The target is the molybdopterin synthase catalytic subunit from Verrucomicrobiales.

Target sequence: MHKLDLFLSNKALENTDPEWNPQFGAELIFWGVVRKIEKGKIIKGIEYSSYEDMAYKIAKNMSDEAFTKFGDHNAKIIHRIGFVPVCKPSVVLRVSTPHSKSSYQLSEWYLDKIKNTLPIWKKFI

Starting nanobody (VHH), numbered sequentially along the chain: QVQLQESGGGLVQPGGSLRLSCAASGSLSSLDGLGWYRQPPGKQREWVATITSKGKLFYADSVKGRFAISRDNAKNTVYLQMNDLKPEDTAVYYCNAPKDPEPSWGQGTQVTVSS

All structures and binding effects here are computed rather than measured, and may be mistaken.

Modeling suggests that, with D32->N in CDR1, the binder gains affinity for the target. D32 hydrogen bonds to target T117, whereas N32 bonds to the backbone of neighboring N116. An amide can donate a hydrogen bond to a backbone carbonyl, which a carboxylate cannot, and this may suit the end of the target helix. The mutant becomes the current lead.

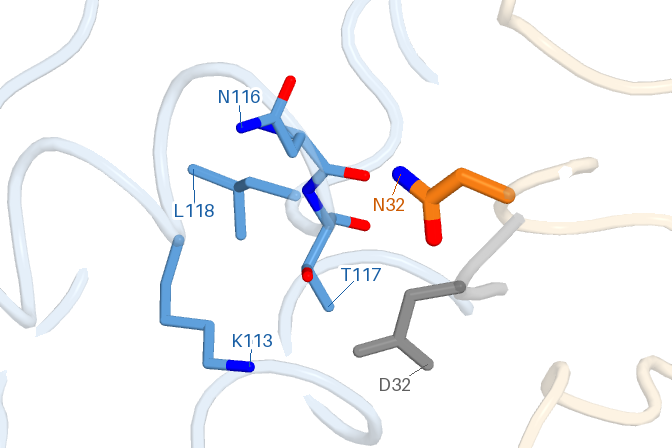
D32->N near target N116 and T117, with the old side chain in gray, the new one in orange and target residues in blue. Dashes in these pictures mark polar contacts in a single prediction; the text goes by what most predictions agree on, which may be fewer bonds.

Due to D100->A in CDR3, the predicted interaction is severely undermined. The mutant cannot be placed reliably on the target and is dropped. D100 forms a salt bridge with target K122 in the starting design but has no consistent partner in the current lead, so the contacts do not explain the loss.

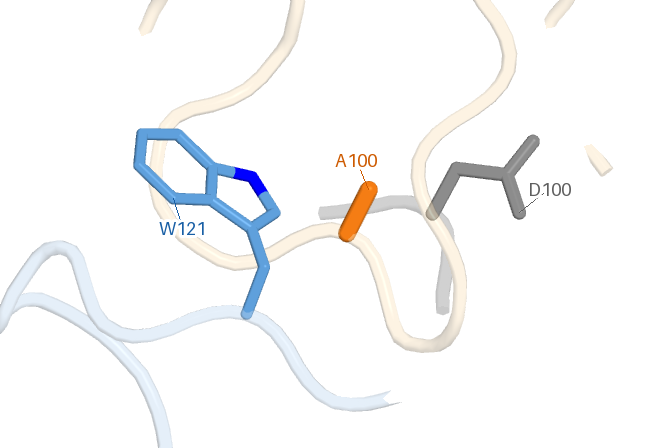
D100->A with target W121.

For G33->Y in CDR1, the computed binding verdict is neutral. Glycine only grazes target M54, while tyrosine rests against M54, T117 and P119 and hydrogen bonds to the T117 backbone. However, binder P98 loses its contact with P119, so the new ring may partly replace existing packing instead of adding to it. G33 stays.

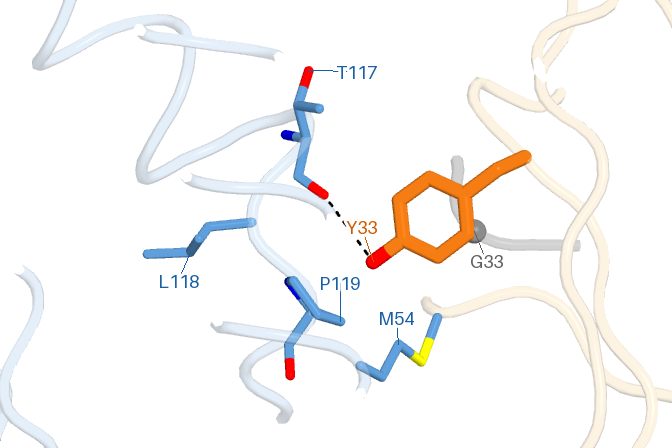
G33->Y with target M54, T117 and P119.

The binder is altered by T50->S in CDR2, and its modeled grip on the target is greatly loosened. T50 lies against target M54, and with serine no dependable binding mode emerges. Serine keeps the hydroxyl but lacks the methyl group, which suggests that this small nonpolar contact with methionine matters. T50 is retained.

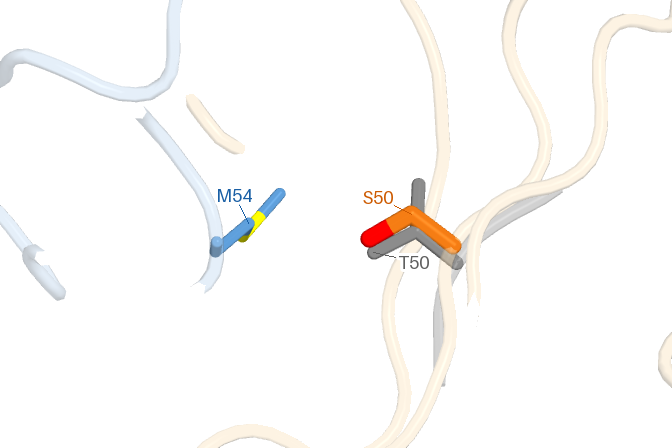
T50->S with target M54.

The grip of the K56->T mutant is predicted to be looser than before. Both side chains at this CDR2 position just brush target N61. Elsewhere, binder D61 no longer sits close to the like charge of target D53, which should if anything help. The contacts leave the decline unexplained, and the change is discarded.

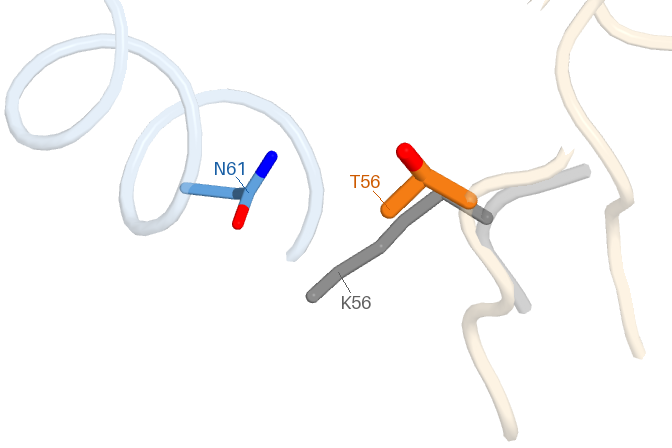
K56->T with target N61.

Modeling suggests that F58->S, also in CDR2, costs the binder much of its affinity. The phenylalanine ring lies across target K57, I58 and N61, and the serine mutant has no trustworthy placement. A small hydroxyl side chain probably cannot cover the isoleucine and the aliphatic stem of the lysine on this helix. F58 stays.

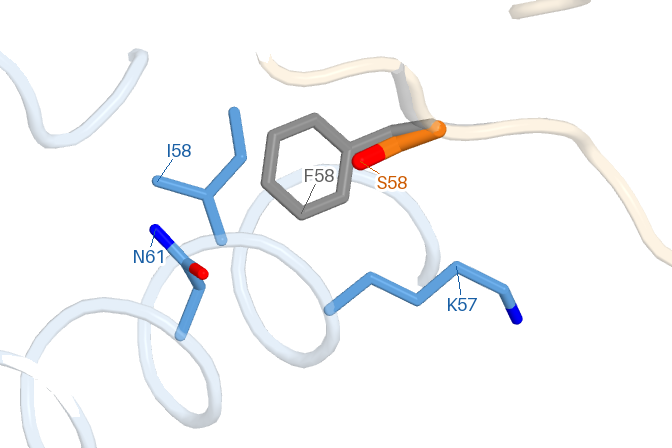
F58->S, overlaid on the current lead's pose, with target K57, I58 and N61.

With A97->L in CDR3, the computed interaction is undermined. Alanine makes only marginal contact with target W121. In the mutant, the backbones of both L97 and binder P98 hydrogen bond to W121, but the leucine side chain finds nothing on the target to pack against. Its bulk may disturb the loop by more than those bonds repay. The current lead is unchanged.

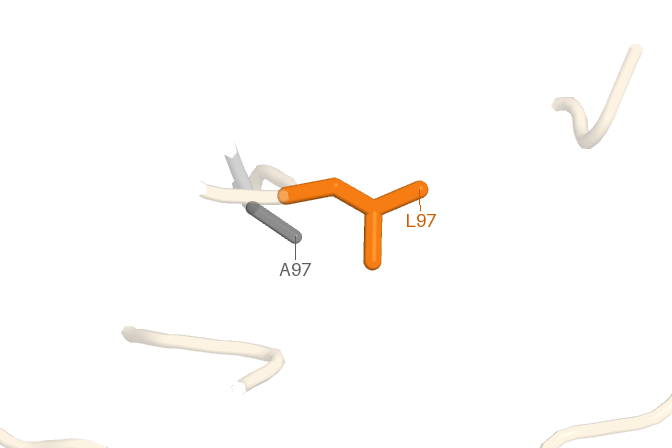
A97->L, with no target residue near enough to be drawn.

Looking at N32->G, the predicted verdict is strongly unfavorable. Glycine removes the side chain that bonds to the backbone of target N116, and the complex no longer models convincingly. Since aspartate and asparagine both support a bound pose, a polar side chain may help here, or glycine may make CDR1 too flexible. N32 is kept.

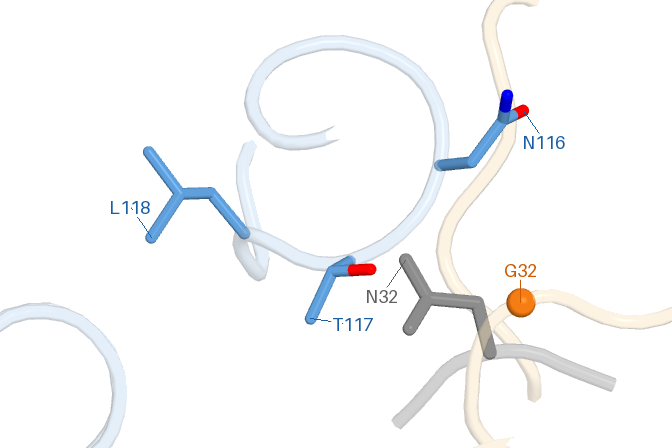
N32->G with target N116, T117 and L118.

The change F58->N leaves the binder's modeled grip much looser. The packing of F58 on target K57, I58 and N61 gives way to an uncertain pose. Asparagine is larger than serine and has a planar end, but its polar amide appears to be no substitute for a hydrophobic ring. The mutant is set aside.

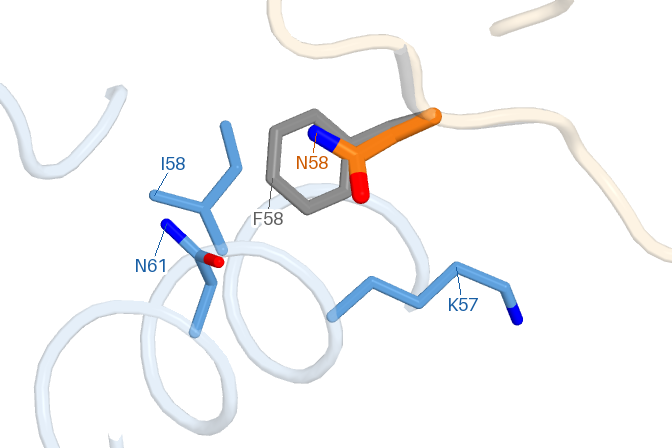
F58->N, superimposed on the current lead's pose, with target K57, I58 and N61.

The F58->T mutant's predicted grip is far looser than the current lead's. Again no reliable complex forms, even though threonine offers a methyl group. Together, the substitutions suggest that the patch around target K57 and I58 needs a broad nonpolar face. F58 remains.

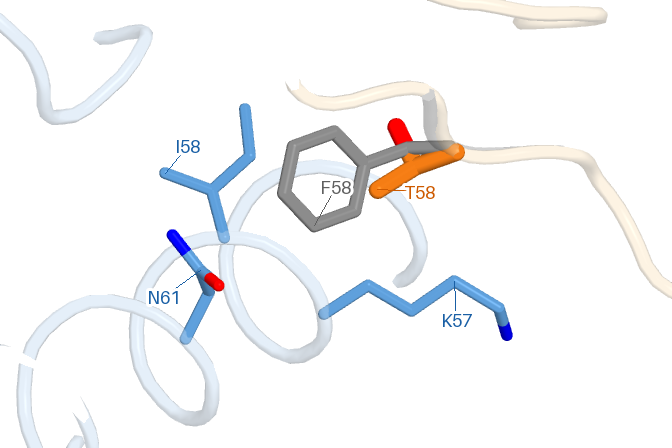
F58->T, laid onto the current lead's pose, with target K57, I58 and N61.

According to the modeling, the binder loses affinity upon G33->E. Where glycine grazes target M54, glutamate only skims I58 and T117 and gains no salt bridge. Tyrosine is tolerated here, so size alone is unlikely to be the problem. More plausibly, an unpaired charge is costly beside this largely nonpolar surface. The change is not adopted.

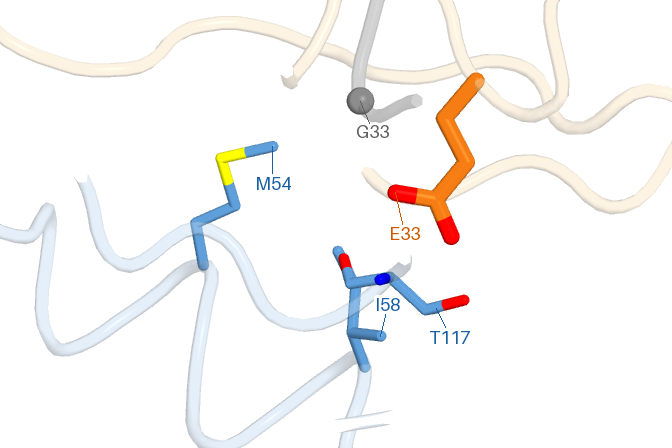
G33->E with target M54, I58 and T117.

Due to P101->M in CDR3, the predicted interaction is reinforced. Proline touches target F124, and methionine reaches both F124 and K122. The longer, flexible side chain probably fits this strand better, and replacing proline also frees a backbone NH. The gain comes although binder N32 loses its bond to N116, binder W47 its contact with D53, and binder F58 its contact with N61. The current lead is now D32->N/P101->M.

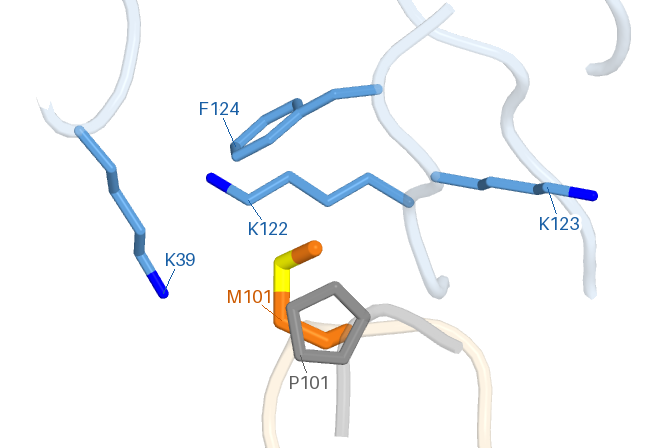
P101->M with target K39, K122 and F124.

For P98->F in CDR3, the computed verdict is strongly favorable. Proline contacts only target W121, whereas phenylalanine spreads over N116, T117, L118, P119 and W121. The ring seems to fill the space between the helix end and the tryptophan. Binder N96 also packs against W121, and binder D100 trades its salt bridge with K122 for a main-chain hydrogen bond with K115. Binder D61 is no longer close to target D53. The current lead becomes D32->N/P98->F/P101->M.

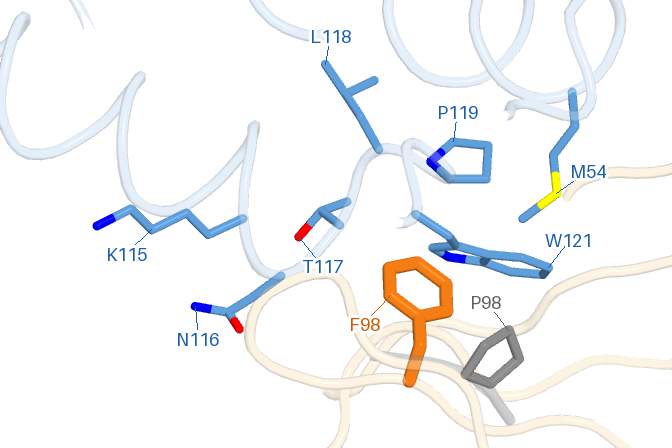
P98->F with target N116, T117, L118, P119 and W121.

The binder is altered by F98->Q, and its predicted grip is sharply loosened. Glutamine hydrogen bonds to target W121 and to the backbones of K115 and L118, and binder F58 regains N61. Yet Q98 packs only against N116 and W121, giving up T117, L118 and P119. Polar bonds, which compete with water, apparently cannot replace the ring's nonpolar coverage. F98 is kept.

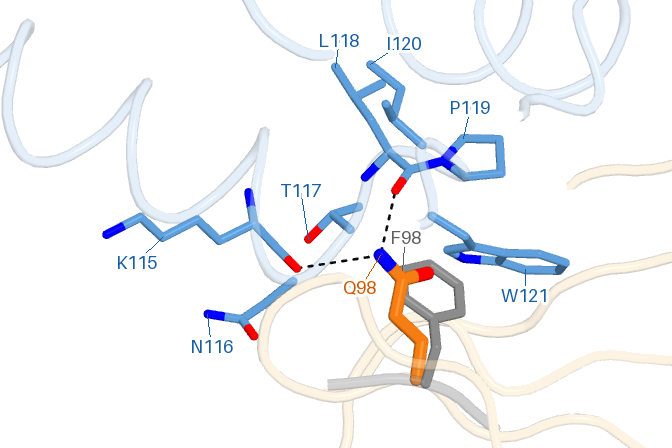
F98->Q with target K115, N116, L118 and W121.

The modeled grip of the K56->L mutant is no tighter or looser than before. In the current lead, K56 forms a salt bridge with target E65, while leucine has no lasting contact. That bridge therefore seems to contribute little, and the earlier decline with threonine is hard to blame on lost charge alone. K56 stays.

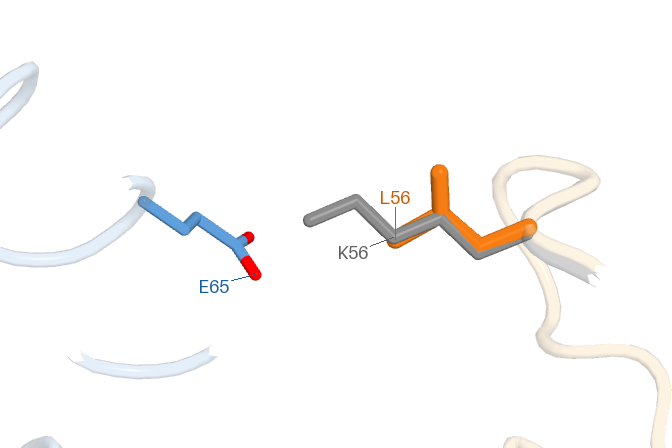
K56->L with target E65.

Modeling points to a large loss of affinity upon F98->V. Valine retains target W121 but misses the stretch from N116 to P119, and binder D100 loses its backbone bonds to K115 and N116. Binder N32 picks up packing and a hydrogen bond with N116, and binder K54 moves clear of the like charge of K69, but these do not compensate. Hydrophobicity without reach appears insufficient, and F98 remains.

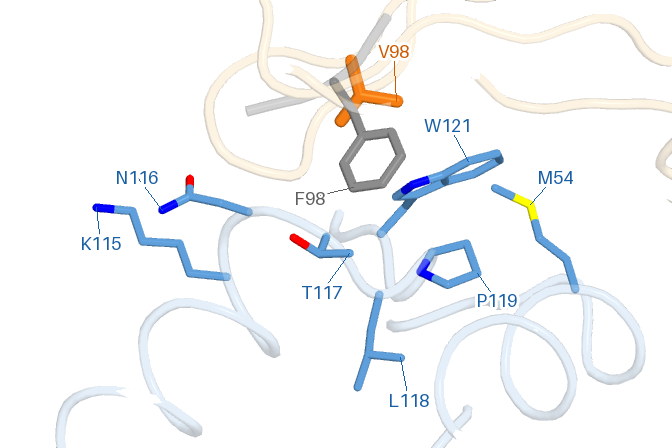
F98->V with target N116, T117, P119 and W121.

Under M101->Q, the predicted interaction is undisturbed. With F98 present, M101 packs against target Y48, H79, K115, I120 and K122, and its main chain bonds to those of K115 and K122. Glutamine preserves those bonds and the packing on K115, I120 and K122. It exchanges packing on Y48 and H79 for hydrogen bonds to H79 and the I120 backbone. Length and an available backbone NH may thus matter more than polarity. The current lead keeps M101.

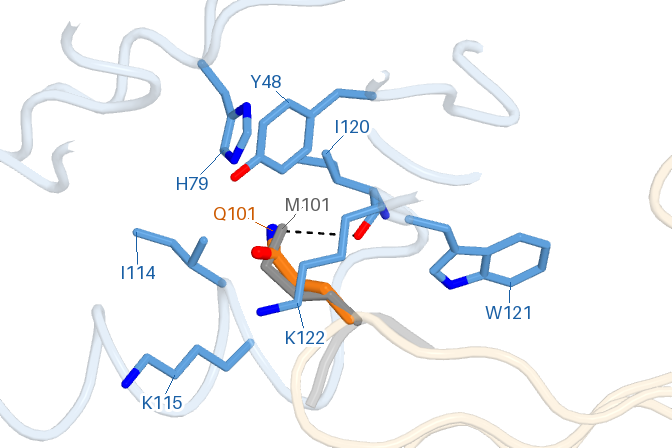
M101->Q with target Y48, H79, K115, I120 and K122.

Looking at D100->N, the computed verdict is neutral. Both residues use their backbone to hydrogen bond to the K115 main chain and to N116 of the target, so the negative charge appears dispensable. The loss with alanine could reflect a role for a short polar side chain in shaping CDR3, although that mutant comes from an earlier lead. D100 is retained.

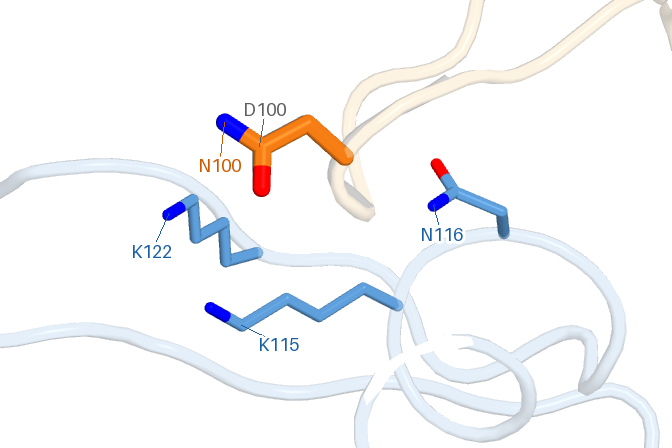
D100->N with target K115, N116 and K122.

The best design overall is D32->N/P98->F/P101->M, which has a confidently modeled interface and is predicted to bind far better than the starting nanobody.

Final sequence: QVQLQESGGGLVQPGGSLRLSCAASGSLSSLNGLGWYRQPPGKQREWVATITSKGKLFYADSVKGRFAISRDNAKNTVYLQMNDLKPEDTAVYYCNAFKDMEPSWGQGTQVTVSS

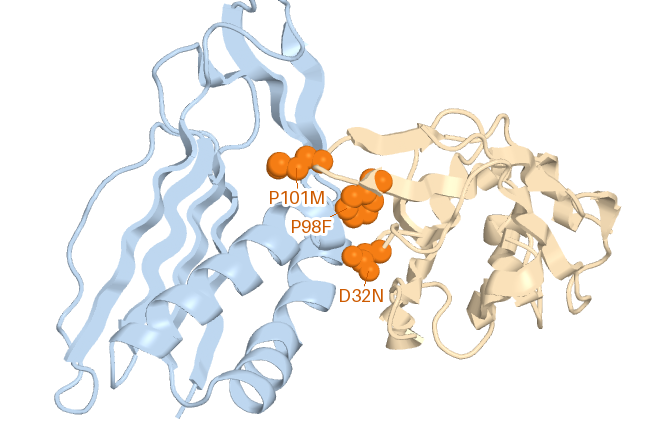
The final complex, with the target in pale blue, the binder in pale orange and side chains that differ from the start as orange spheres.

The predictions favor a binder that covers two neighboring areas of this target. One runs from K115 to K122 and is engaged by CDR3. It prefers a large aromatic side chain at binder position 98, lying across target N116 to W121, and a long uncharged one, methionine or glutamine, at 101. Positions 100 and 101 also supply backbone hydrogen bonds, with aspartate or asparagine serving equally at 100. Nearby in CDR1, asparagine is the preferred residue of those tried at 32, although its bond to N116 does not persist in the final model.

The other area is the helix bearing target M54, K57 and I58, where the predictions favor the methyl of binder T50 and the ring of F58. Binder framework residues Y37, W47 and W105 add aromatic packing around target Y51, M54 and W121, and binder D61 pairs with K57, though none of these is tested by mutation.

The models disfavor small polar residues at binder position 58, serine at 50, glutamine or valine at 98, glycine at 32, alanine at 100, glutamate at 33, leucine at 97 and threonine at 56. Overall, they reward well-fitted nonpolar packing more consistently than extra hydrogen bonds or salt bridges.